User: A leucine lies in the middle of an exposed hydrophobic strip on a CheY-like response regulator receiver domain protein from Novosphingobium. How does this minibinder meet it?

Target: MLYSADRCGNPVPVALPGAPTPRKGLIMRVLLVEDEPLLAMLLEENLVDLGHEPVGAAATVAQAMALIKEIDVDCALLDYSLGGADTSVPVARHLIHAGVPFCYLSGHSSLDDQVDAPRAPMLAKPVNTSALVQALENMDRLRLRANCRSGQGLQA

Starting binder: SREEALRERERRRAERVARRFGRRLREEREEKGLSKEELRERMRRGLRSLRGYDEVDIQAMREFFRNQ

Predicted complex (target, then binder):
Amino acid sequence: MLYSADRCGNPVPVALPGAPTPRKGLIMRVLLVEDEPLLAMLLEENLVDLGHEPVGAAATVAQAMALIKEIDVDCALLDYSLGGADTSVPVARHLIHAGVPFCYLSGHSSLDDQVDAPRAPMLAKPVNTSALVQALENMDRLRLRANCRSGQGLQA
Amino acid sequence: SREEALRERERRRAERVARRFGRRLREEREEKGLSKEELRERMRRGLRSLRGYDEVDIQAMREFFRNQ
Repeated sequence: MLYSADRCGNPVPVALPGAPTPRKGLIMRVLLVEDEPLLAMLLEENLVDLGHEPVGAAATVAQAMALIKEIDVDCALLDYSLGGADTSVPVARHLIHAGVPFCYLSGHSSLDDQVDAPRAPMLAKPVNTSALVQALENMDRLRLRANCRSGQGLQA
Repeated sequence: SREEALRERERRRAERVARRFGRRLREEREEKGLSKEELRERMRRGLRSLRGYDEVDIQAMREFFRNQ
């Protein structure tokens, strides 16, 4: 009998016939919350080029909540400012309760001035491809770690 | 060649992005009743928000805008 360690450190048997090949975790359904439609279009195209599926771009909290209600979302990119005084904080709070990882997009480190904003990683705008890839990989890792906890039979 | 294939894919993407850009701006002009001058200001604001992103995409948008 052969053993390998999964990402949780637990021994797992290598004889799981019929199971799909473990994914690299590069394909995710990504919610984008961004009020500038031109930037949303560019980010959607970048996500597709990286092998991910943008499930929609929302310009408002209400639009984001409607999408989350209708579509399974694996992770999200949240522009912090949504125009006027609005922010994506209500979306971030919902995603935390749903166990969906996310990161903020921001032109500056203005989040330090927001006492009520949930803490999460932040990508500086303009979002370069390397930073985007790294953020997506981190969120996929967090997503898979949550699945490992849910699968409990593999943890001692 | 591999380089030619990559440039062609990049160009097709930029053309697709520019068409989506133009369609979105026309919709916004109709929704808000923008004059030509207001549309140009909206366009400049939008392009400023894209500073530092993919230059091939941005150039395609600029070329589309120039024919407005």

Reply: That is target Leu42, and binder Val17, Leu50, Asp57 and Met61 surround it. The strip continues through target Pro37, Leu38, Leu39 and Met41. Along one edge, target Glu44, Glu45 and Asp49 pair with arginines from the binder's first helix, while binder Tyr53 reaches the target loop at Pro126 and Val127. All structures here, and each swap's effect on binding, are computed rather than measured.

User: Taking that design as the baseline, what does Asp57→Gln do? The aspartate, in the binder's third helix, rests on target Leu42.

Reply: Predicted affinity is higher, and this candidate becomes the baseline. Gln57 has no steady contact, but binder Arg13 gains packing on target Leu42 and Asn46, and binder Val17 on target Met41, while a few other contacts drop out. Removing a negative charge from beside a hydrophobic residue probably helps.

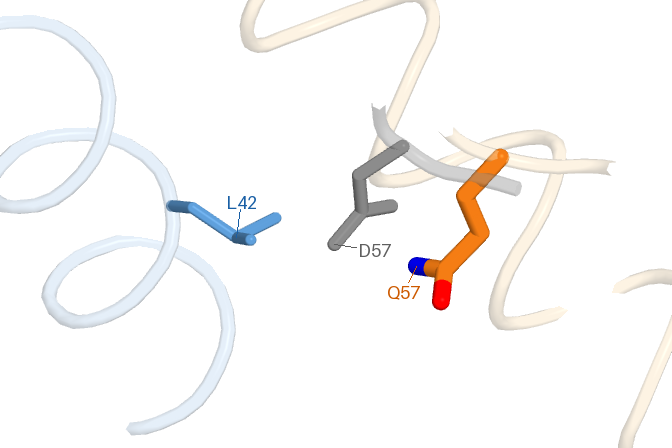
Asp57→Gln near target Leu42, with the old binder laid onto the new pose, the old side chain gray, the new one orange and target residues blue. Each close-up shows one of several predicted models, with close polar atoms joined by dashes; the description keeps to bonds found in a majority of the models.

User: What about Arg20→Ala, Arg45→His, Ser49→Lys and Phe65→Asn together? Arg20 lies on target Met41 and pairs with Glu44 and Glu45. Binder Arg45 and Ser49 meet target Glu36, and Phe65 touches target Leu38.

Reply: Predicted affinity is much lower, and no reliable complex emerges. Losing salt bridges and an aromatic contact at once could explain it, though no single swap can be blamed.

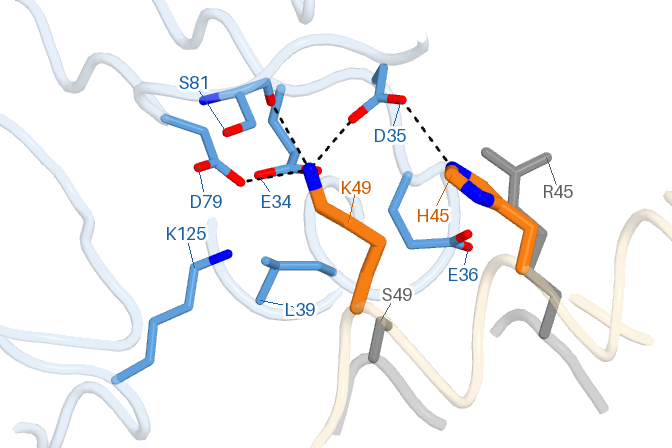
Ser49→Lys and Arg45→His, with target residues including Glu36, Leu39 and Lys125.

User: Binder Val17, in the first helix, sits against target Met41, Leu42 and Glu45. How does Val17→Ala fare?

Reply: It gives higher predicted affinity and is carried forward. Alanine keeps the Met41 and Leu42 contacts, and binder Arg16 now packs against target Glu45. A smaller, helix-friendly side chain may let the two helices fit together more comfortably.

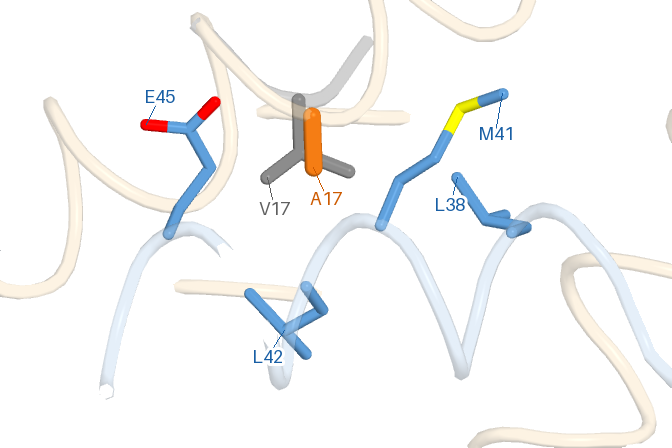
Val17→Ala beside target Leu38, Met41, Leu42 and Glu45.

User: Farther along that helix, Arg24 touches target Met41. What happens with Arg24→Tyr?

Reply: Predicted affinity is lower, so arginine stays. The ring reaches target Pro37 and Leu38 as well as Met41, which looks chemically suitable. The contacts don't explain the drop.

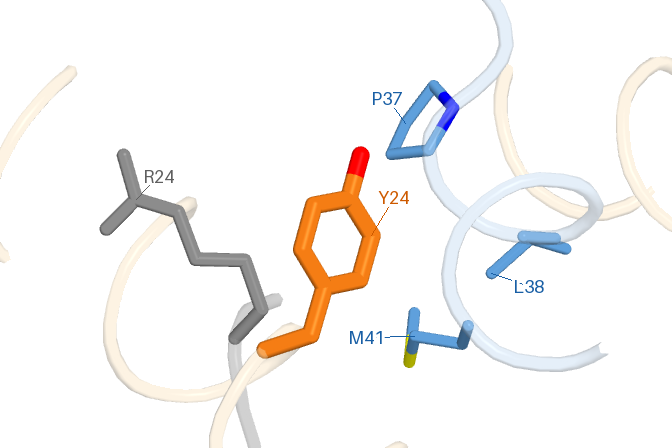
Arg24→Tyr beside target Pro37, Leu38 and Met41.

User: And Glu37→Ala, in the binder's second helix, where the glutamate has no steady partner on the target?

Reply: Predicted affinity is essentially unchanged, and the baseline stands. Alanine makes no lasting contact either, so this position seems to matter little to the interface.

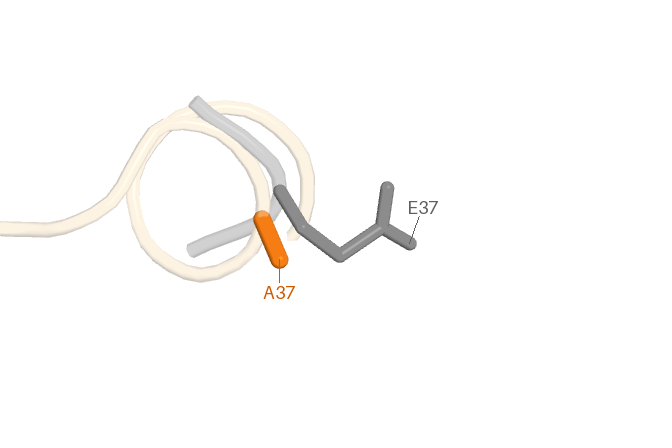
Glu37→Ala, with no target residue close enough to draw.

User: Lys32, in the binder's first helix, also lacks a steady contact. What does Lys32→Glu do?

Reply: This candidate is set aside with lower predicted affinity. Glu32 stays clear of the target too, so contacts offer no explanation. The charge reversal might act indirectly, through the binder's own fold.

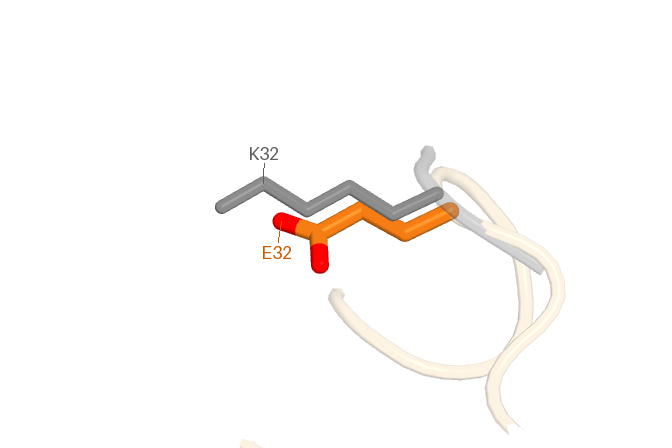
Lys32→Glu, with no target residue near enough to show.

User: Suppose Arg12→Gly, Ala17→Val, Arg45→Glu and Met61→Ile come together. Arg12 has no steady partner, Ala17 touches target Met41 and Leu42, Arg45 meets target Glu36, and Met61 covers target Leu38 and Leu42.

Reply: Predicted affinity is about level, so the baseline remains. The binder shifts: Val17 now faces target Glu45, Asn46 and Asp49, Ile61 keeps only Leu42, and Gly12 and the binder's new Glu45 make no steady contact. Binder Arg24 gains salt bridges to target Glu44 and Glu45, perhaps offsetting contacts lost by binder Arg13.

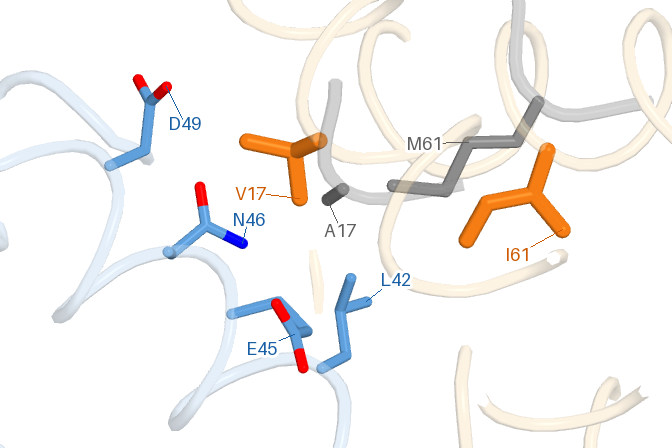
Ala17→Val and Met61→Ile with target Leu42, Glu45, Asn46 and Asp49, the old binder laid onto the new pose.

User: How about Arg16→Gln, Phe21→Gln, Leu47→Met and Arg51→Tyr? Arg16 pairs with target Glu45 and Asp49, and Phe21 covers target Pro37, Leu38 and Met41. Leu47 only grazes target Leu38, as Arg51 does Pro126.

Reply: The prediction is for far lower affinity, without a dependable pose. Putting a polar amide in place of the ring over the hydrophobic strip is a plausible cause, as is losing Arg16's charge, but their effects cannot be separated.

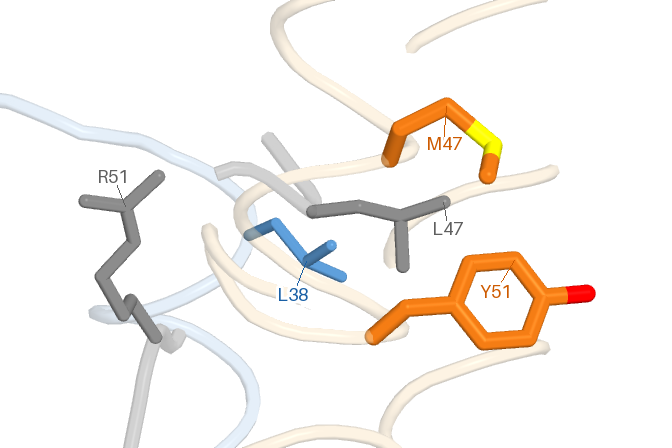
Arg51→Tyr and Leu47→Met with target Leu38, the variant laid onto the earlier pose.

User: Consider Arg13→Asp, Arg20→Trp, Phe21→Trp and Gly52→Leu. Arg13 touches target Leu42 and Glu45, hydrogen-bonds to Asn46 and pairs with Asp49. Arg20 and Phe21 hold the contacts already described, and Gly52, in a binder loop, brushes target Pro126.

Reply: Predicted affinity ends up much lower, and the binder has no convincing placement. Aspartate would face target acids, Arg20's salt bridges would vanish, and the bulky newcomers might not fit. Any of these could contribute.

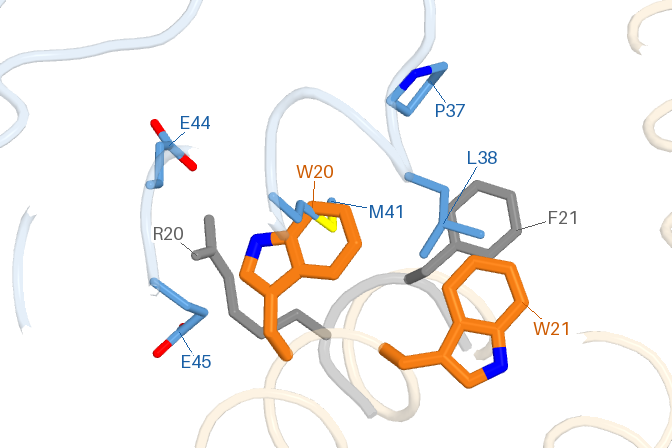
Arg20→Trp and Phe21→Trp with target Pro37, Leu38, Met41, Glu44 and Glu45, the variant laid onto the earlier pose.

User: Back at binder Arg24, which touches target Met41, what about Arg24→Met?

Reply: Predicted affinity hardly moves, and the baseline keeps arginine. Methionine lies on target Pro37 and Met41, and binder Arg13 adds packing on target Asp49. A positive charge seems dispensable at position 24.

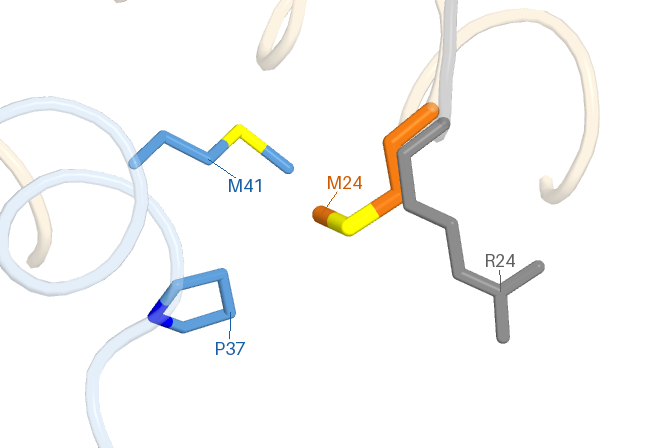
Arg24→Met beside target Pro37 and Met41.

User: What of Ala17→Val, Ala18→Leu, Arg20→Ile and Ser49→Tyr? Ala17 touches target Met41 and Leu42, Ala18 skims target Leu38, Arg20 pairs with target Glu44 and Glu45, and Ser49 meets target Glu36.

Reply: This set has much lower predicted affinity and no trustworthy pose. Three small residues grow, which may crowd the interface, and isoleucine cannot form salt bridges. Every candidate so far that replaces Arg20 fares badly, though always with other swaps present.

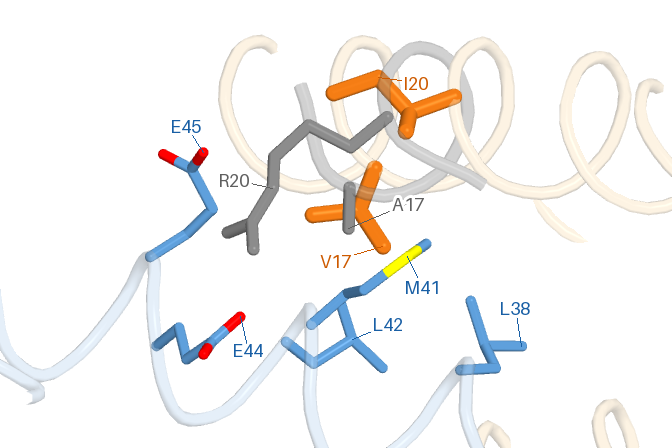
Ala17→Val and Arg20→Ile with target Leu38, Met41, Leu42, Glu44 and Glu45.

User: What does Arg13→Ile do alone? The arginine packs on target Leu42 and Glu45, with a hydrogen bond to Asn46 and a salt bridge to Asp49.

Reply: Predicted affinity holds steady, and the swap is not kept. Isoleucine rests against target Glu45, Asn46 and Asp49, while binder Arg9, one helical turn away, takes over the hydrogen bond and salt bridge. That handover probably makes up for the loss.

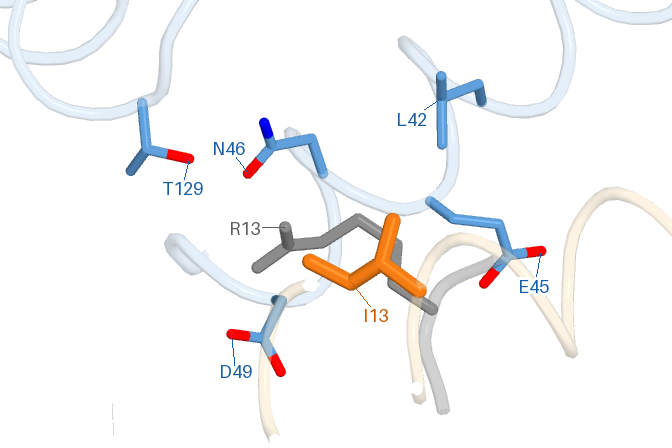
Arg13→Ile among target Leu42, Glu45, Asn46, Asp49 and Thr129.

User: And Gly52→Met, at the binder loop position that just brushes target Pro126?

Reply: Predicted affinity is far lower. Methionine does pack on Pro126, but binder Tyr53 loses its hydrogen bond to the backbone of target Val127, and binder Ser49 and Phe65 lose contact with target Glu36 and Leu38, respectively. The loop may need a backbone shape that glycine adopts most easily.

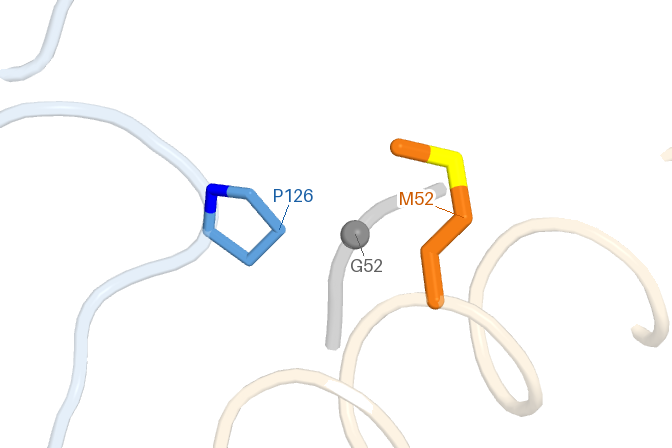
Gly52→Met beside target Pro126.

User: Its neighbor Tyr53 lies across target Leu39, Leu42 and Pro126 and makes that bond to Val127. What does Tyr53→Arg bring?

Reply: Lower predicted affinity, so tyrosine stays. Arginine keeps Pro126 and the hydrogen bond but leaves both leucines, although binder Gln57 picks up target Leu42. The ring's hydrophobic packing apparently matters in its own right.

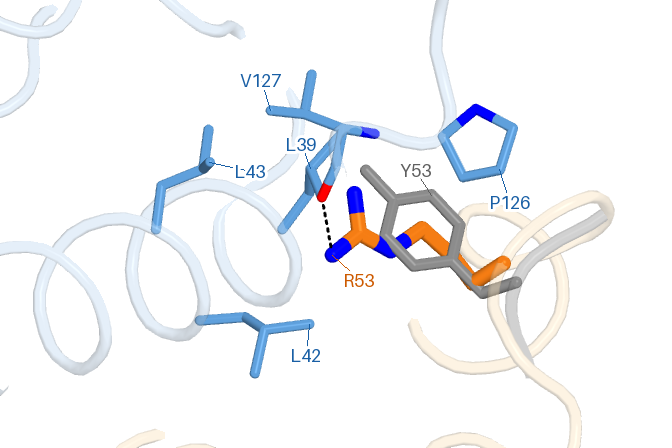
Tyr53→Arg with target Leu39, Leu42, Leu43, Pro126 and Val127.

User: How do Gly46→Asp, Ser49→Arg, Arg51→Ile and Gln57→Met fare together? Ser49 touches target Glu36. The others make only glancing contact: Gly46 with target Glu36 and Leu38, Arg51 with Pro126, and Gln57 with Leu42.

Reply: Affinity is predicted to be much lower, with no well-defined complex. Aspartate would bring negative charge close to target Glu36, and arginine may be too large for position 49, but neither swap is isolated.

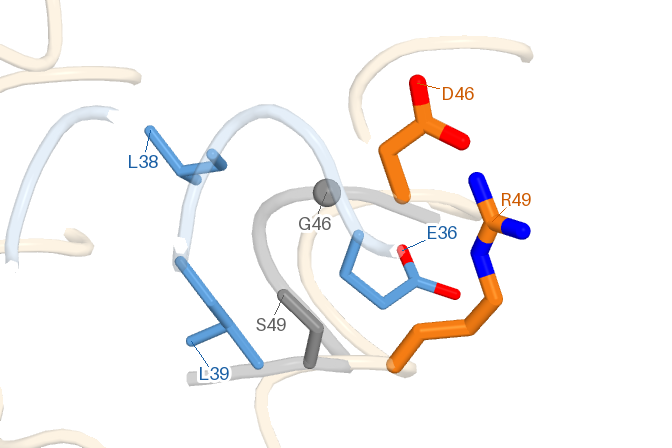
Ser49→Arg and Gly46→Asp near target Glu36, Leu38 and Leu39.

User: In the baseline, Arg9 of the binder's first helix only just reaches target Asp49. What about Arg9→Asp?

Reply: With that reversal, predicted affinity is lower, and arginine is retained. Asp9 finds no steady partner, and binder Arg13 slips off target Leu42. Repulsion from target Asp49 is a likely reason.

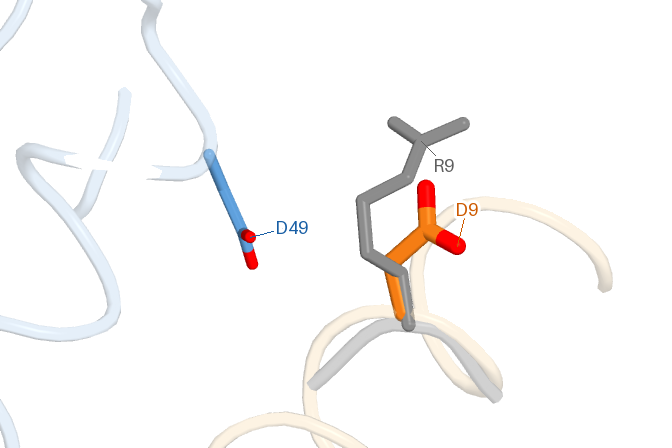
Arg9→Asp near target Asp49.

User: What happens with Arg13→Val, Arg24→Tyr, Arg51→Glu and Glu55→Pro? Arg13 contacts target Leu42, Glu45, Asn46 and Asp49, Arg24 touches target Met41, and Arg51 grazes target Pro126. Glu55, in the third helix, has no steady partner.

Reply: Predicted affinity is higher, and all four swaps enter the baseline. Val13 packs against target Glu45, Asn46 and Asp49, and binder Arg9 again takes over the bonds to Asn46 and Asp49. Tyr24 covers target Pro37 and Met41, while Glu51 and Pro55 make no steady contact. Proline might stabilize the start of its helix, but no one swap earns the credit, and Tyr24 alone gives lower predicted affinity in the previous baseline.

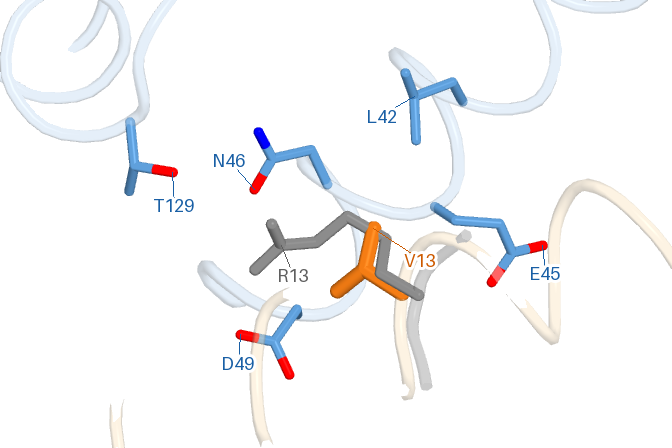
Arg13→Val among target Leu42, Glu45, Asn46, Asp49 and Thr129.

User: Ser49, in the binder's second helix, still touches target Glu36. What does Ser49→Thr change?

Reply: Predicted affinity is about the same, so serine remains. Threonine makes the same contact, suggesting that either small hydroxyl side chain fits.

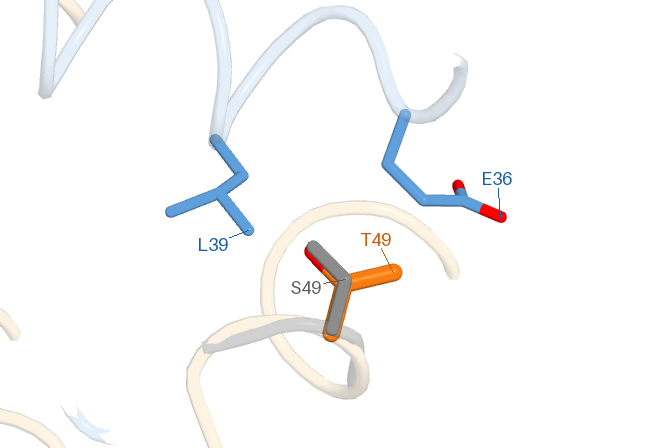
Ser49→Thr near target Glu36 and Leu39.

User: And Ala17→Glu, Phe21→Asn, Leu47→Lys and Gln57→Asn? Ala17 sits on target Met41 and Leu42, Phe21 covers target Pro37, Leu38 and Met41, Leu47 grazes target Leu38, and Gln57 now packs on target Leu42.

Reply: Much lower predicted affinity follows, with no credible pose, and the baseline stands. Charged or polar groups replace three hydrophobic ones facing the strip, which probably makes it costly to bury, though their separate effects are unknown.

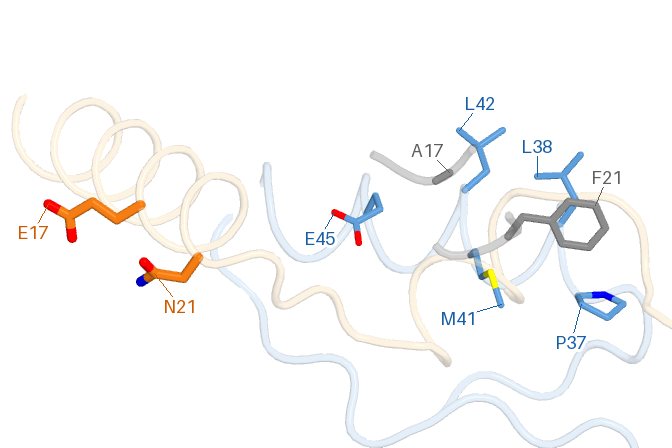
Phe21→Asn and Ala17→Glu with target Pro37, Leu38, Met41, Leu42 and Glu45, the variant laid onto the earlier pose.

User: Which design comes out best overall?

Reply: The one carrying Arg13→Val, Val17→Ala, Arg24→Tyr, Arg51→Glu, Glu55→Pro and Asp57→Gln. Its predicted affinity is far higher than the starting design's, and its interface is modelled with confidence.

Final binder: SREEALRERERRVAERAARRFGRYLREEREEKGLSKEELRERMRRGLRSLEGYDPVQIQAMREFFRNQ

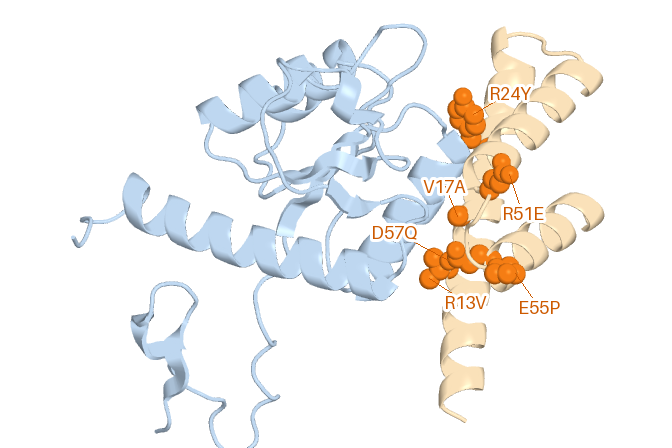
The whole final complex, with the target pale blue, the binder pale orange and side chains that differ from the start as orange spheres.

User: What does this target want from a binder?

Reply: The predictions favor hydrophobic cover for the target strip from Pro37 to Leu42, supplied by binder Phe21, Leu50, Met61 and Phe65, with a small alanine at 17 and neutral glutamine rather than aspartate at 57. Binder Tyr53 joins in, packing on target Leu39 and Leu42 while hydrogen-bonding to the backbone of Val127.

Along the acidic edge, they favor arginines: binder Arg20 for target Glu44 and Glu45, and binder Arg9 for target Asp49 and Asn46. Position 13 can be hydrophobic when Arg9 takes over its bonds. Serine or threonine suits binder position 49, and the value of tyrosine at 24 appears to depend on the swaps around it.

They disfavor an acid at binder position 9, glutamate at 32, a bulky replacement for Gly52 and arginine in place of Tyr53. Replacing Arg20 or Phe21 also looks risky, although that evidence comes only from combined swaps.